The target is the sulfur carrier subunit of molybdopterin synthase from Gammaproteobacteria, a small protein that supplies sulfur for molybdenum cofactor biosynthesis. The site comprises parts of two helices, a strand and the loops next to them, and the binder is an antibody Fv.

Target sequence: MIKVFFFAQIREMTGVSSLNVLEKHADIASLIISLSQIGDNWKIAFSSSKLLVAVNHTLVSKNHPLNSGDEVAFFPPVTGG

Starting design: VH: QVQLQESGPGLVKPSETLSLTCTVSGFSVTSYHVHWVRQAPGKGLEWLGVIYYFGIEIYNTPFTSRLTISVDTSKNQFSLKLSSVTAADTAVYYCAREDGGAFDHWGQGTLVTVSS VL: EIVLTQSPDFQSVTPKEKVTITCRASQSVSSDLHWYQQKPDQSPKLLIKHASTLVSGIPSRFSGSGSGTDFTLTINSLEAEDAATYYCQQTFRHPWTFGQGTKLEIK

None of these binders has been made or assayed, so all structures and effects on binding are predictions. Numbering is sequential along each chain and follows no antibody scheme. Binder residues are marked VH or VL, and residues without a chain label belong to the target.

In the starting design, CDR-H2 supplies most of the interface. VH Tyr52 rests on Ile38, VH Phe54 covers Ser34, Gln37 and Ile38, and VH Ile56 sits among Leu19, Val21, Ser34, Leu35 and Ile38. VH Ile58 meets Ile38 and Trp42, while Leu22 contacts VH Glu57 and forms a backbone hydrogen bond with VH Gly55. In CDR-L3, the backbone of VL Phe92 bonds to Asn41, VL Arg93 lies against Glu12 and Gly15, and VL His94 reaches Thr14, Val16 and Trp42. VL Asp32 in CDR-L1 is near Asp40. Each trial is built on, and compared with, the best design so far, called the parent.

Trial 1, VL R93Q + VL H94A, is computed to be unfavorable. In the parent, the arginine hydrogen-bonds to the backbone of Glu12. The histidine bonds to Thr14 through the main chain, packs against Val16 and Trp42, and hydrogen-bonds to that tryptophan. The variant cannot be placed reliably on the target, so its contacts are unknown. Losing the histidine ring may matter, but the effects of the two substitutions cannot be separated, and neither is kept.

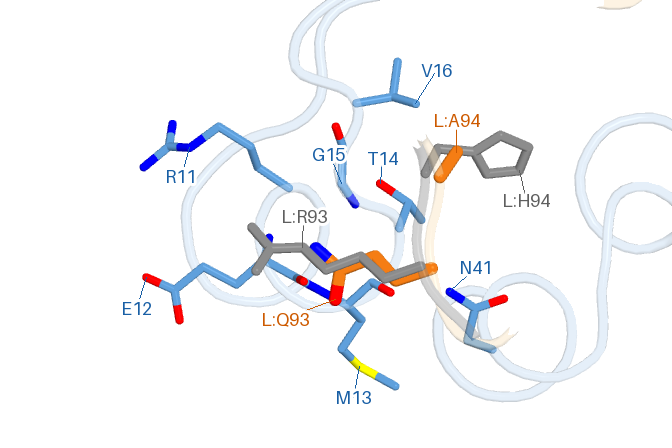
VL R93Q + VL H94A overlaid on the parent's pose near Glu12, Thr14, Gly15 and Val16, with old side chains in gray, new ones in orange and target residues in blue. Only one of the repeated predictions is pictured each time, with dashes for its possible hydrogen bonds; only those that persist from model to model count as bonds in the text.

In trial 2, VL D32K is computed to be favorable, and the variant becomes the parent. The aspartate in CDR-L1 holds a negative charge close to that of Asp40, whereas the lysine lies against Asp40 and forms a salt bridge with it. The gain probably comes from replacing a repulsion with an attraction in a single step.

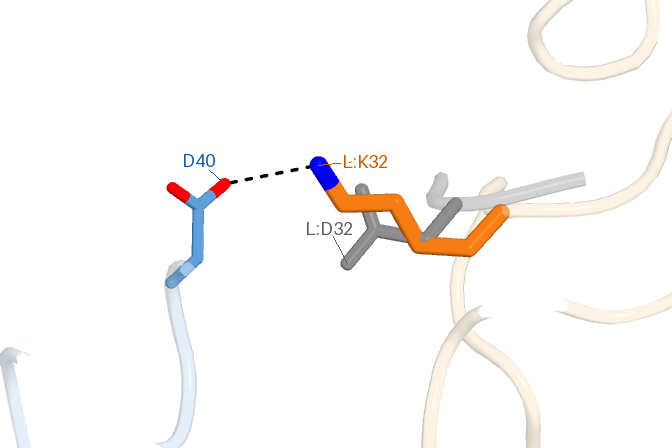
VL D32K beside Asp40 of the target.

Trial 3 makes VH Y52L, which is computed to be strongly unfavorable. The tyrosine in CDR-H2 rests on Ile38, and with leucine there is no dependable model of the complex. Leucine is hydrophobic but shorter and branched, so the position may need the reach and flat face of the ring. The tyrosine stays.

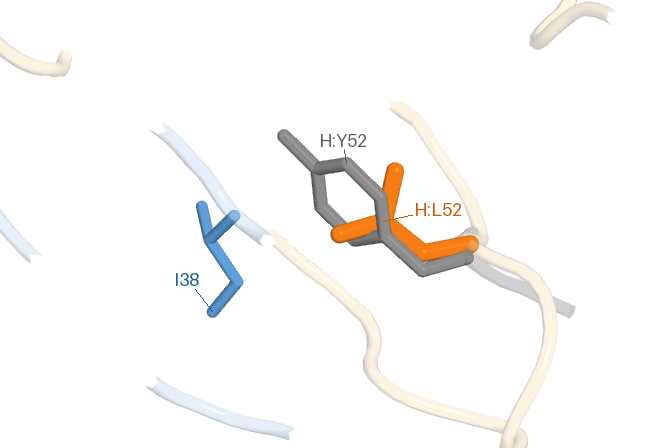
VH Y52L shown with Ile38.

VH F54L, in trial 4, is computed to be strongly unfavorable as well and is dropped. The phenylalanine spreads over the helix at Ser34, Gln37 and Ile38, while the leucine variant finds no well-defined binding position. A smaller aliphatic side chain plausibly covers too little of this helical surface.

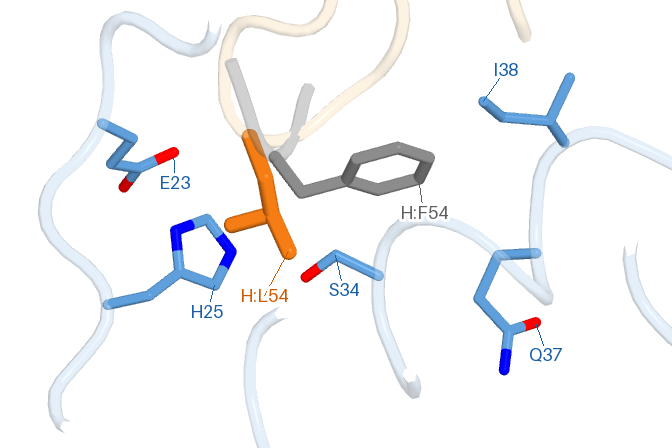
VH F54L with Glu23, His25, Ser34, Gln37 and Ile38.

Trial 5 is VH F54W, and it is computed to be unfavorable. The tryptophan hydrogen-bonds to the backbone and side chain of Ser34 and still touches Gln37, but lacks the phenylalanine's packing against Ser34 and Ile38. Elsewhere, VL Arg93 gains a bond to the Met13 backbone and VL Phe92 stops packing against Asn41. Taken with trial 4, this suggests that a phenyl ring fits the helix particularly well and that added hydrogen bonds do not replace that fit. The parent keeps phenylalanine.

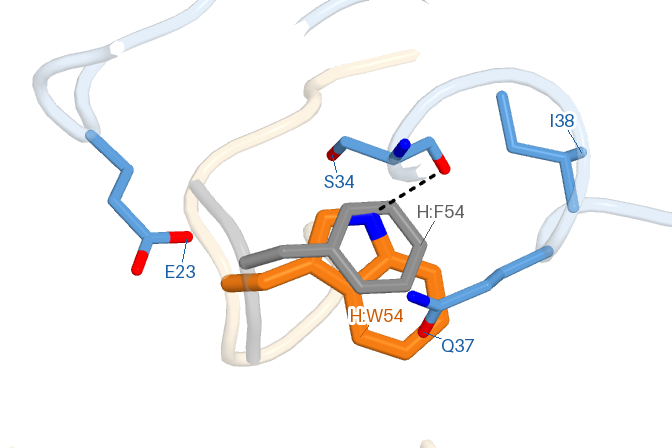
VH F54W with Glu23, Ser34, Gln37 and Ile38.

For trial 6, VL T53E is computed to be about neutral and is not carried forward. Neither threonine nor glutamate at this CDR-L2 position makes lasting contact with the target, which probably explains why the added charge matters little. VL Arg93 loses its packing against Glu12 at no evident cost.

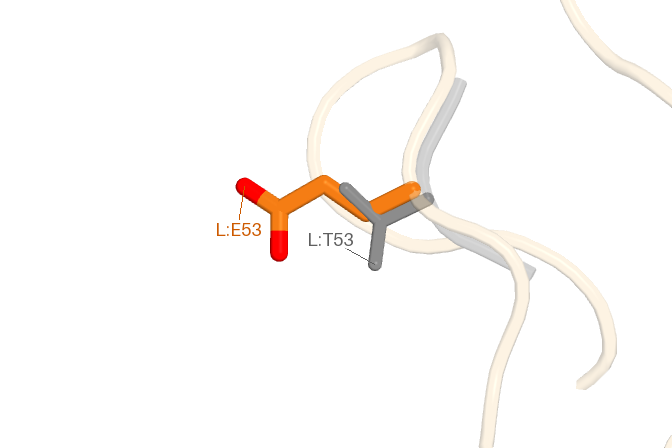
VL T53E, with no target residue close enough to be drawn.

Trial 7 combines VH I58L + VL R93K, and the pair is computed to be strongly favorable. Both substitutions enter the parent. The isoleucine in CDR-H2 contacts Val16, Ile38 and Trp42, while the leucine, which branches further from the backbone, contacts Val16 and Leu19 of the strand. In CDR-L3, the lysine preserves the arginine's bond to the Glu12 backbone and its contact with Gly15, and exchanges packing against Glu12 for a salt bridge.

Other contacts of CDR-H2 change too. The backbones of VH Tyr53 and VH Phe54 gain hydrogen bonds to Lys24 and His25 respectively, and VH Glu57 no longer rests on Leu22. The loop may be better seated as a whole, but neither substitution can be credited alone.

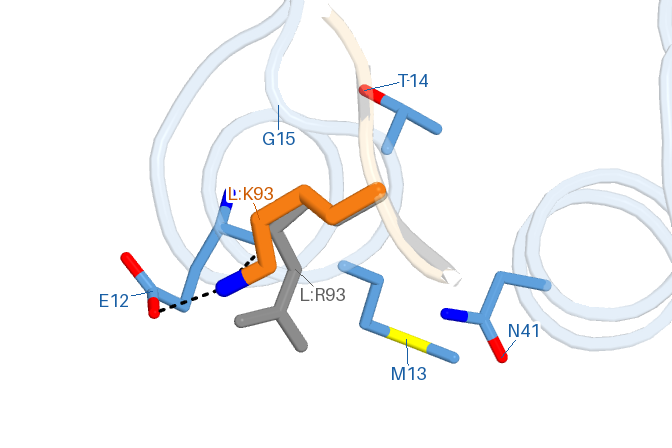
VL R93K with Glu12, Met13, Thr14, Gly15 and Asn41.

In trial 8, VH E57L is computed to be favorable and is adopted. Both residues pair with the backbone of Asn20, but the leucine also packs against Met1 and Asn20. A nonpolar side chain seems to make better use of the surface beside this strand. The gain comes despite the loss of the salt bridge from VL Lys93 to Glu12, and of packing by VH Ile56 on Val21 and by VL Phe92 on Asn41. VL Lys93 picks up a contact with Thr14.

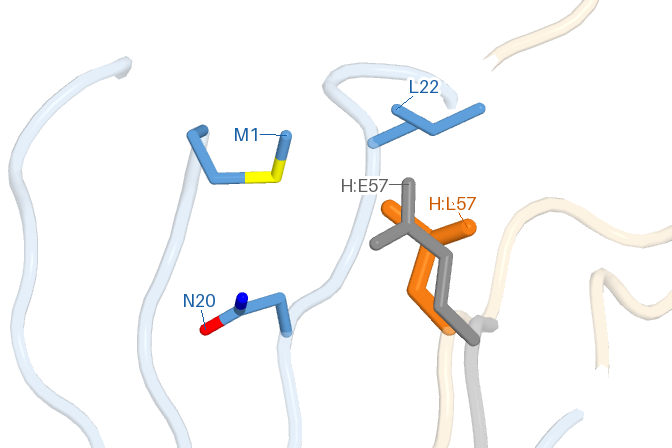
VH E57L near Met1, Asn20 and Leu22.

Trial 9, VH Y52W + VH L57T, is computed to be strongly unfavorable, leaving the parent unchanged. It alters both the ring on Ile38 and the leucine on Met1 and Asn20, and no trustworthy arrangement of the complex emerges. The indole could be too bulky, the threonine too short, or both.

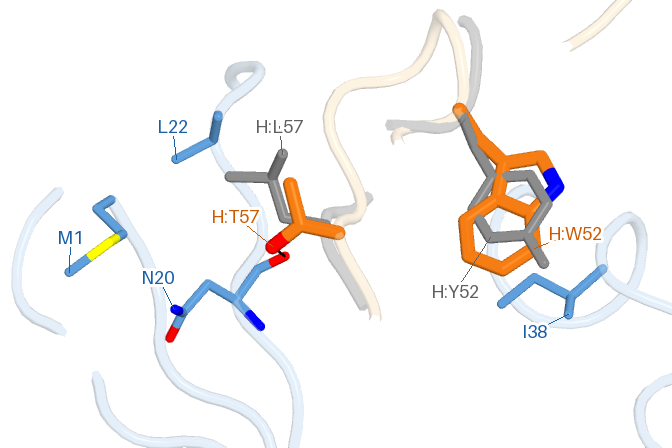
VH Y52W + VH L57T with Met1, Asn20, Leu22 and Ile38.

The substitution in trial 10, VL H94Y, is computed to be unfavorable. In the current parent, this CDR-L3 histidine packs only against Val16. The tyrosine meets Ile38 and Trp42 instead, and neighboring VL Lys93 loses contact with Thr14. The larger ring may draw the loop away from the stretch between Thr14 and Val16. Histidine is retained.

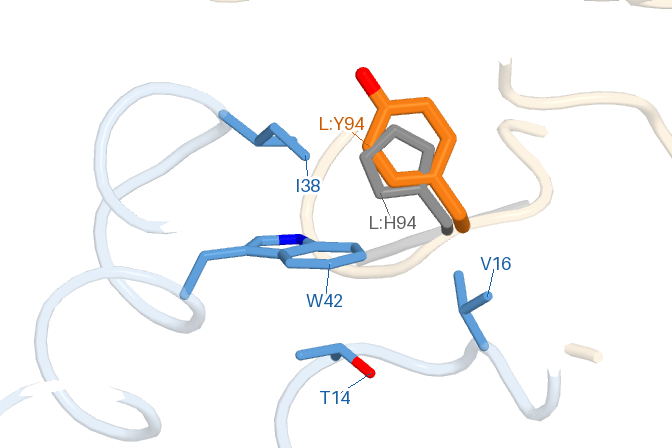
VL H94Y with Thr14, Val16, Ile38 and Trp42.

Trial 11 introduces VL F92S + VL P95T, which is computed to make little difference and is not kept. The phenylalanine's backbone bond to Asn41 gives way to a marginal contact from serine. The proline only grazes Gly15, and the threonine has no consistent partner. VL Lys93 also loses its packing against Gly15, as does VL His94 against Val16. The contacts do not explain why these losses are tolerated.

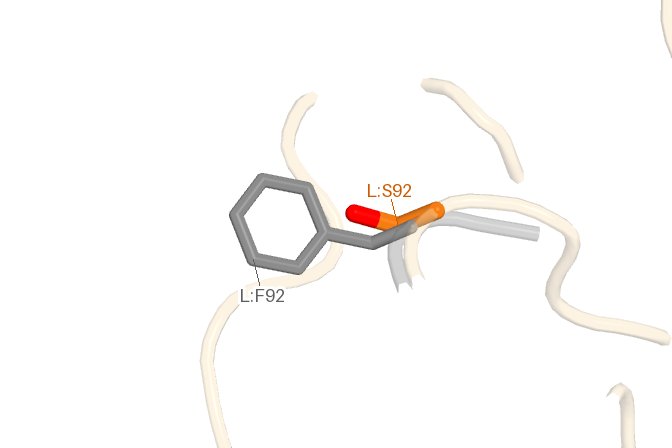
VL F92S, with no target residue near enough to show.

VH L58F, in trial 12, is computed to be strongly unfavorable. The phenylalanine keeps the leucine's contacts with Val16 and Leu19 and adds Ile38 and Trp42, while VH Ile56 gains Val21 and VH Leu57 gains Leu22. In CDR-L3, VL Lys93 loses Gly15 and VL His94 loses Val16, but the same losses are tolerated in trial 11, so contacts alone do not account for the result. One possibility is that the ring crowds the space between the two CDRs and the target. Leucine remains.

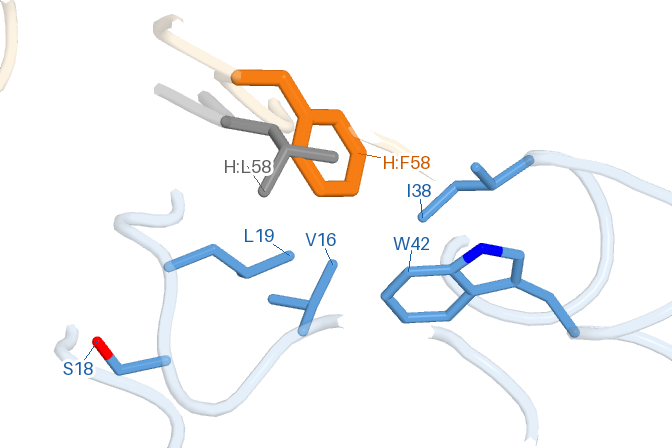
VH L58F among Val16, Ser18, Leu19, Ile38 and Trp42.

In trial 13, VH Y53N is computed to be unfavorable and is set aside. The backbone at this CDR-H2 position bonds to Lys24 with either side chain, and packing returns between VH Ile56 and Val21 and between VL Phe92 and Asn41. These contacts give no reason for the decline, though the tyrosine might help shape its own loop.

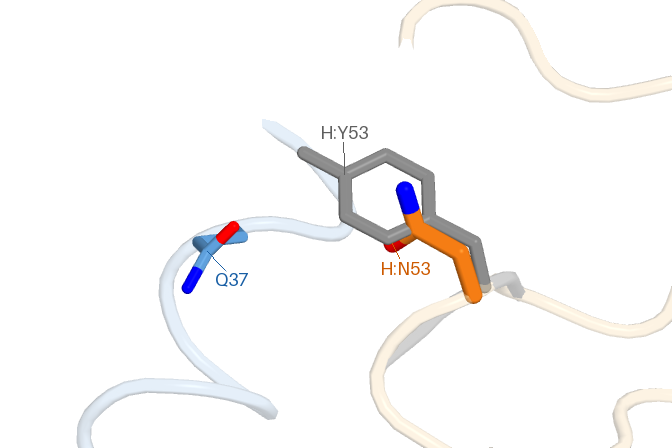
VH Y53N shown with Gln37.

Trial 14, VH I51L, is computed to be roughly neutral, so the parent stands. Isoleucine and leucine at the start of CDR-H2 both only brush Leu22, which suggests that the position adds little directly. The backbone bond from VL Phe92 to Asn41 disappears without a clear penalty.

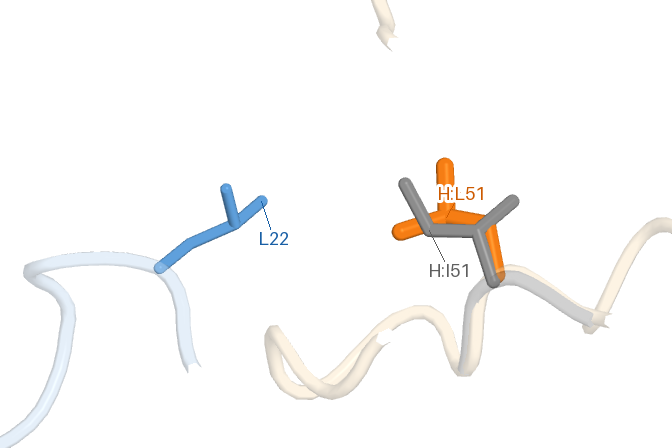
VH I51L beside Leu22.

Trial 15 pairs VH L57T + VL H94A, a combination computed to be strongly unfavorable. The threonine keeps the main-chain pairing with Asn20 and adds a hydrogen bond to that residue's backbone, but gives up the leucine's packing against Met1 and Asn20. The alanine merely skims Thr14, Gly15 and Val16, whereas the histidine rests on Val16. VH Ile56 regains Val21, and VL Phe92 loses its bond to Asn41. Reduced packing in both loops is a likely cause, though each substitution's share is unknown. Neither is kept.

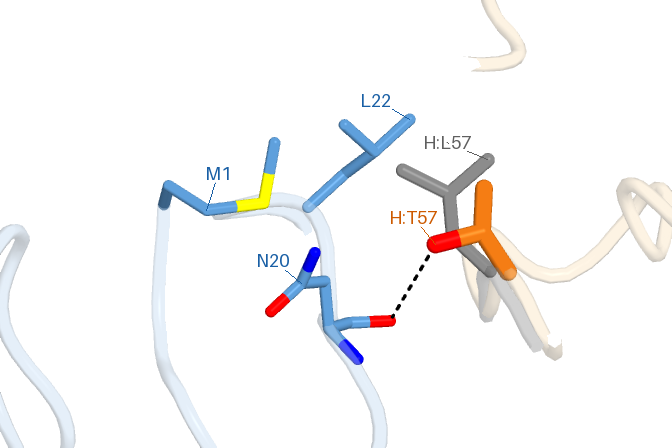
VH L57T near Met1, Asn20 and Leu22.

With VH I51V in trial 16, the computed outcome is essentially unchanged, and isoleucine stays. The shorter valine gives up the faint contact with Leu22, and the bond from VL Phe92 to Asn41 is again lost. As in trial 14, the position appears to accept a similar aliphatic residue.

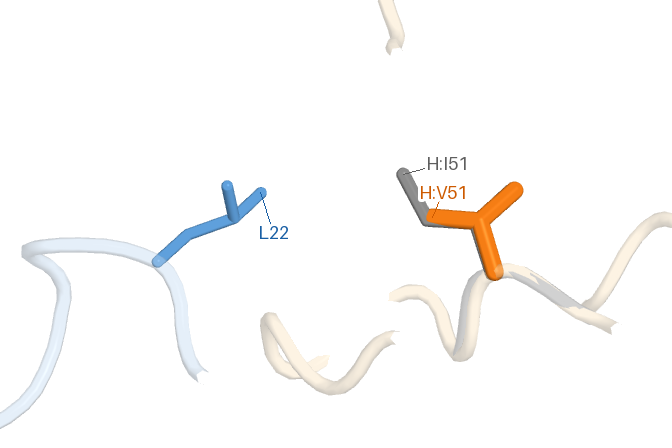
VH I51V beside Leu22.

Trial 17, VH Y53W + VL F92L, is computed to be unfavorable and is not adopted. Both positions retain their backbone hydrogen bonds, to Lys24 and Asn41 respectively, so the contacts leave the result unexplained. Trials 11 and 13 make the tyrosine's replacement the likelier cause, but this pair does not isolate it.

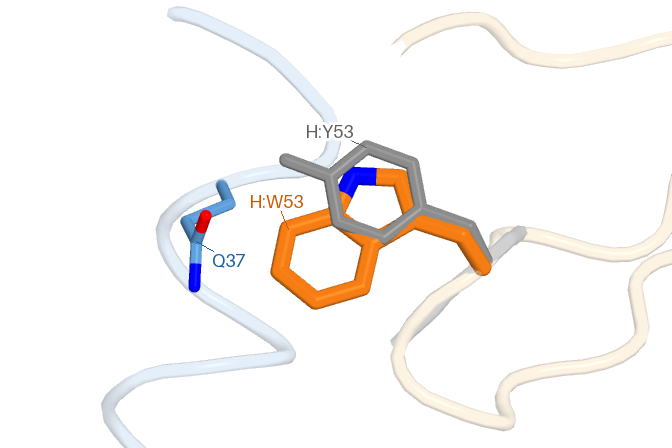
VH Y53W shown with Gln37.

The best design overall is the one from trial 8, which carries VH E57L + VH I58L + VL D32K + VL R93K. It is computed to be much more favorable than the starting design, and its interface is predicted with confidence.

Final design: VH: QVQLQESGPGLVKPSETLSLTCTVSGFSVTSYHVHWVRQAPGKGLEWLGVIYYFGILLYNTPFTSRLTISVDTSKNQFSLKLSSVTAADTAVYYCAREDGGAFDHWGQGTLVTVSS VL: EIVLTQSPDFQSVTPKEKVTITCRASQSVSSKLHWYQQKPDQSPKLLIKHASTLVSGIPSRFSGSGSGTDFTLTINSLEAEDAATYYCQQTFKHPWTFGQGTKLEIK

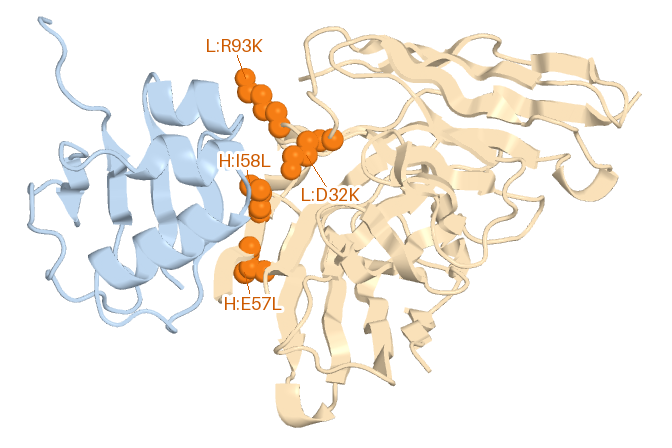
The whole final complex, with the target in pale blue, the binder in pale orange and side chains that differ from the start as orange spheres.

The predictions favor a binder whose CDR-H2 lays well-fitted hydrophobic side chains across the target's helix and strand, while its backbone bonds to Asn20, Leu22, Lys24 and His25. Around Ile38, that means VH Tyr52 and VH Phe54, along with VH Ile56, which is never varied here. Tyrosine is also preferred at VH 53. Along the strand, the predictions favor leucine at VH 57, against Met1 and Asn20, and leucine at VH 58, against Val16 and Leu19. On VL, they favor a positive charge at position 32 facing Asp40, histidine at 94 against Val16, and lysine at 93 by the Glu12 backbone, although that lysine's benefit is seen only together with VH Leu58.

The predictions argue against an acidic residue facing Asp40, leucine in place of the rings at VH 52 or VH 54, and shortening VH 57 and VL 94 together. They also disfavor extra bulk in the form of tryptophan at VH 54, phenylalanine at VH 58 or tyrosine at VL 94, even though each makes new contacts. The substitutions tried at VH 51 and VL 53, which have little or no contact with the target, leave predicted binding about the same.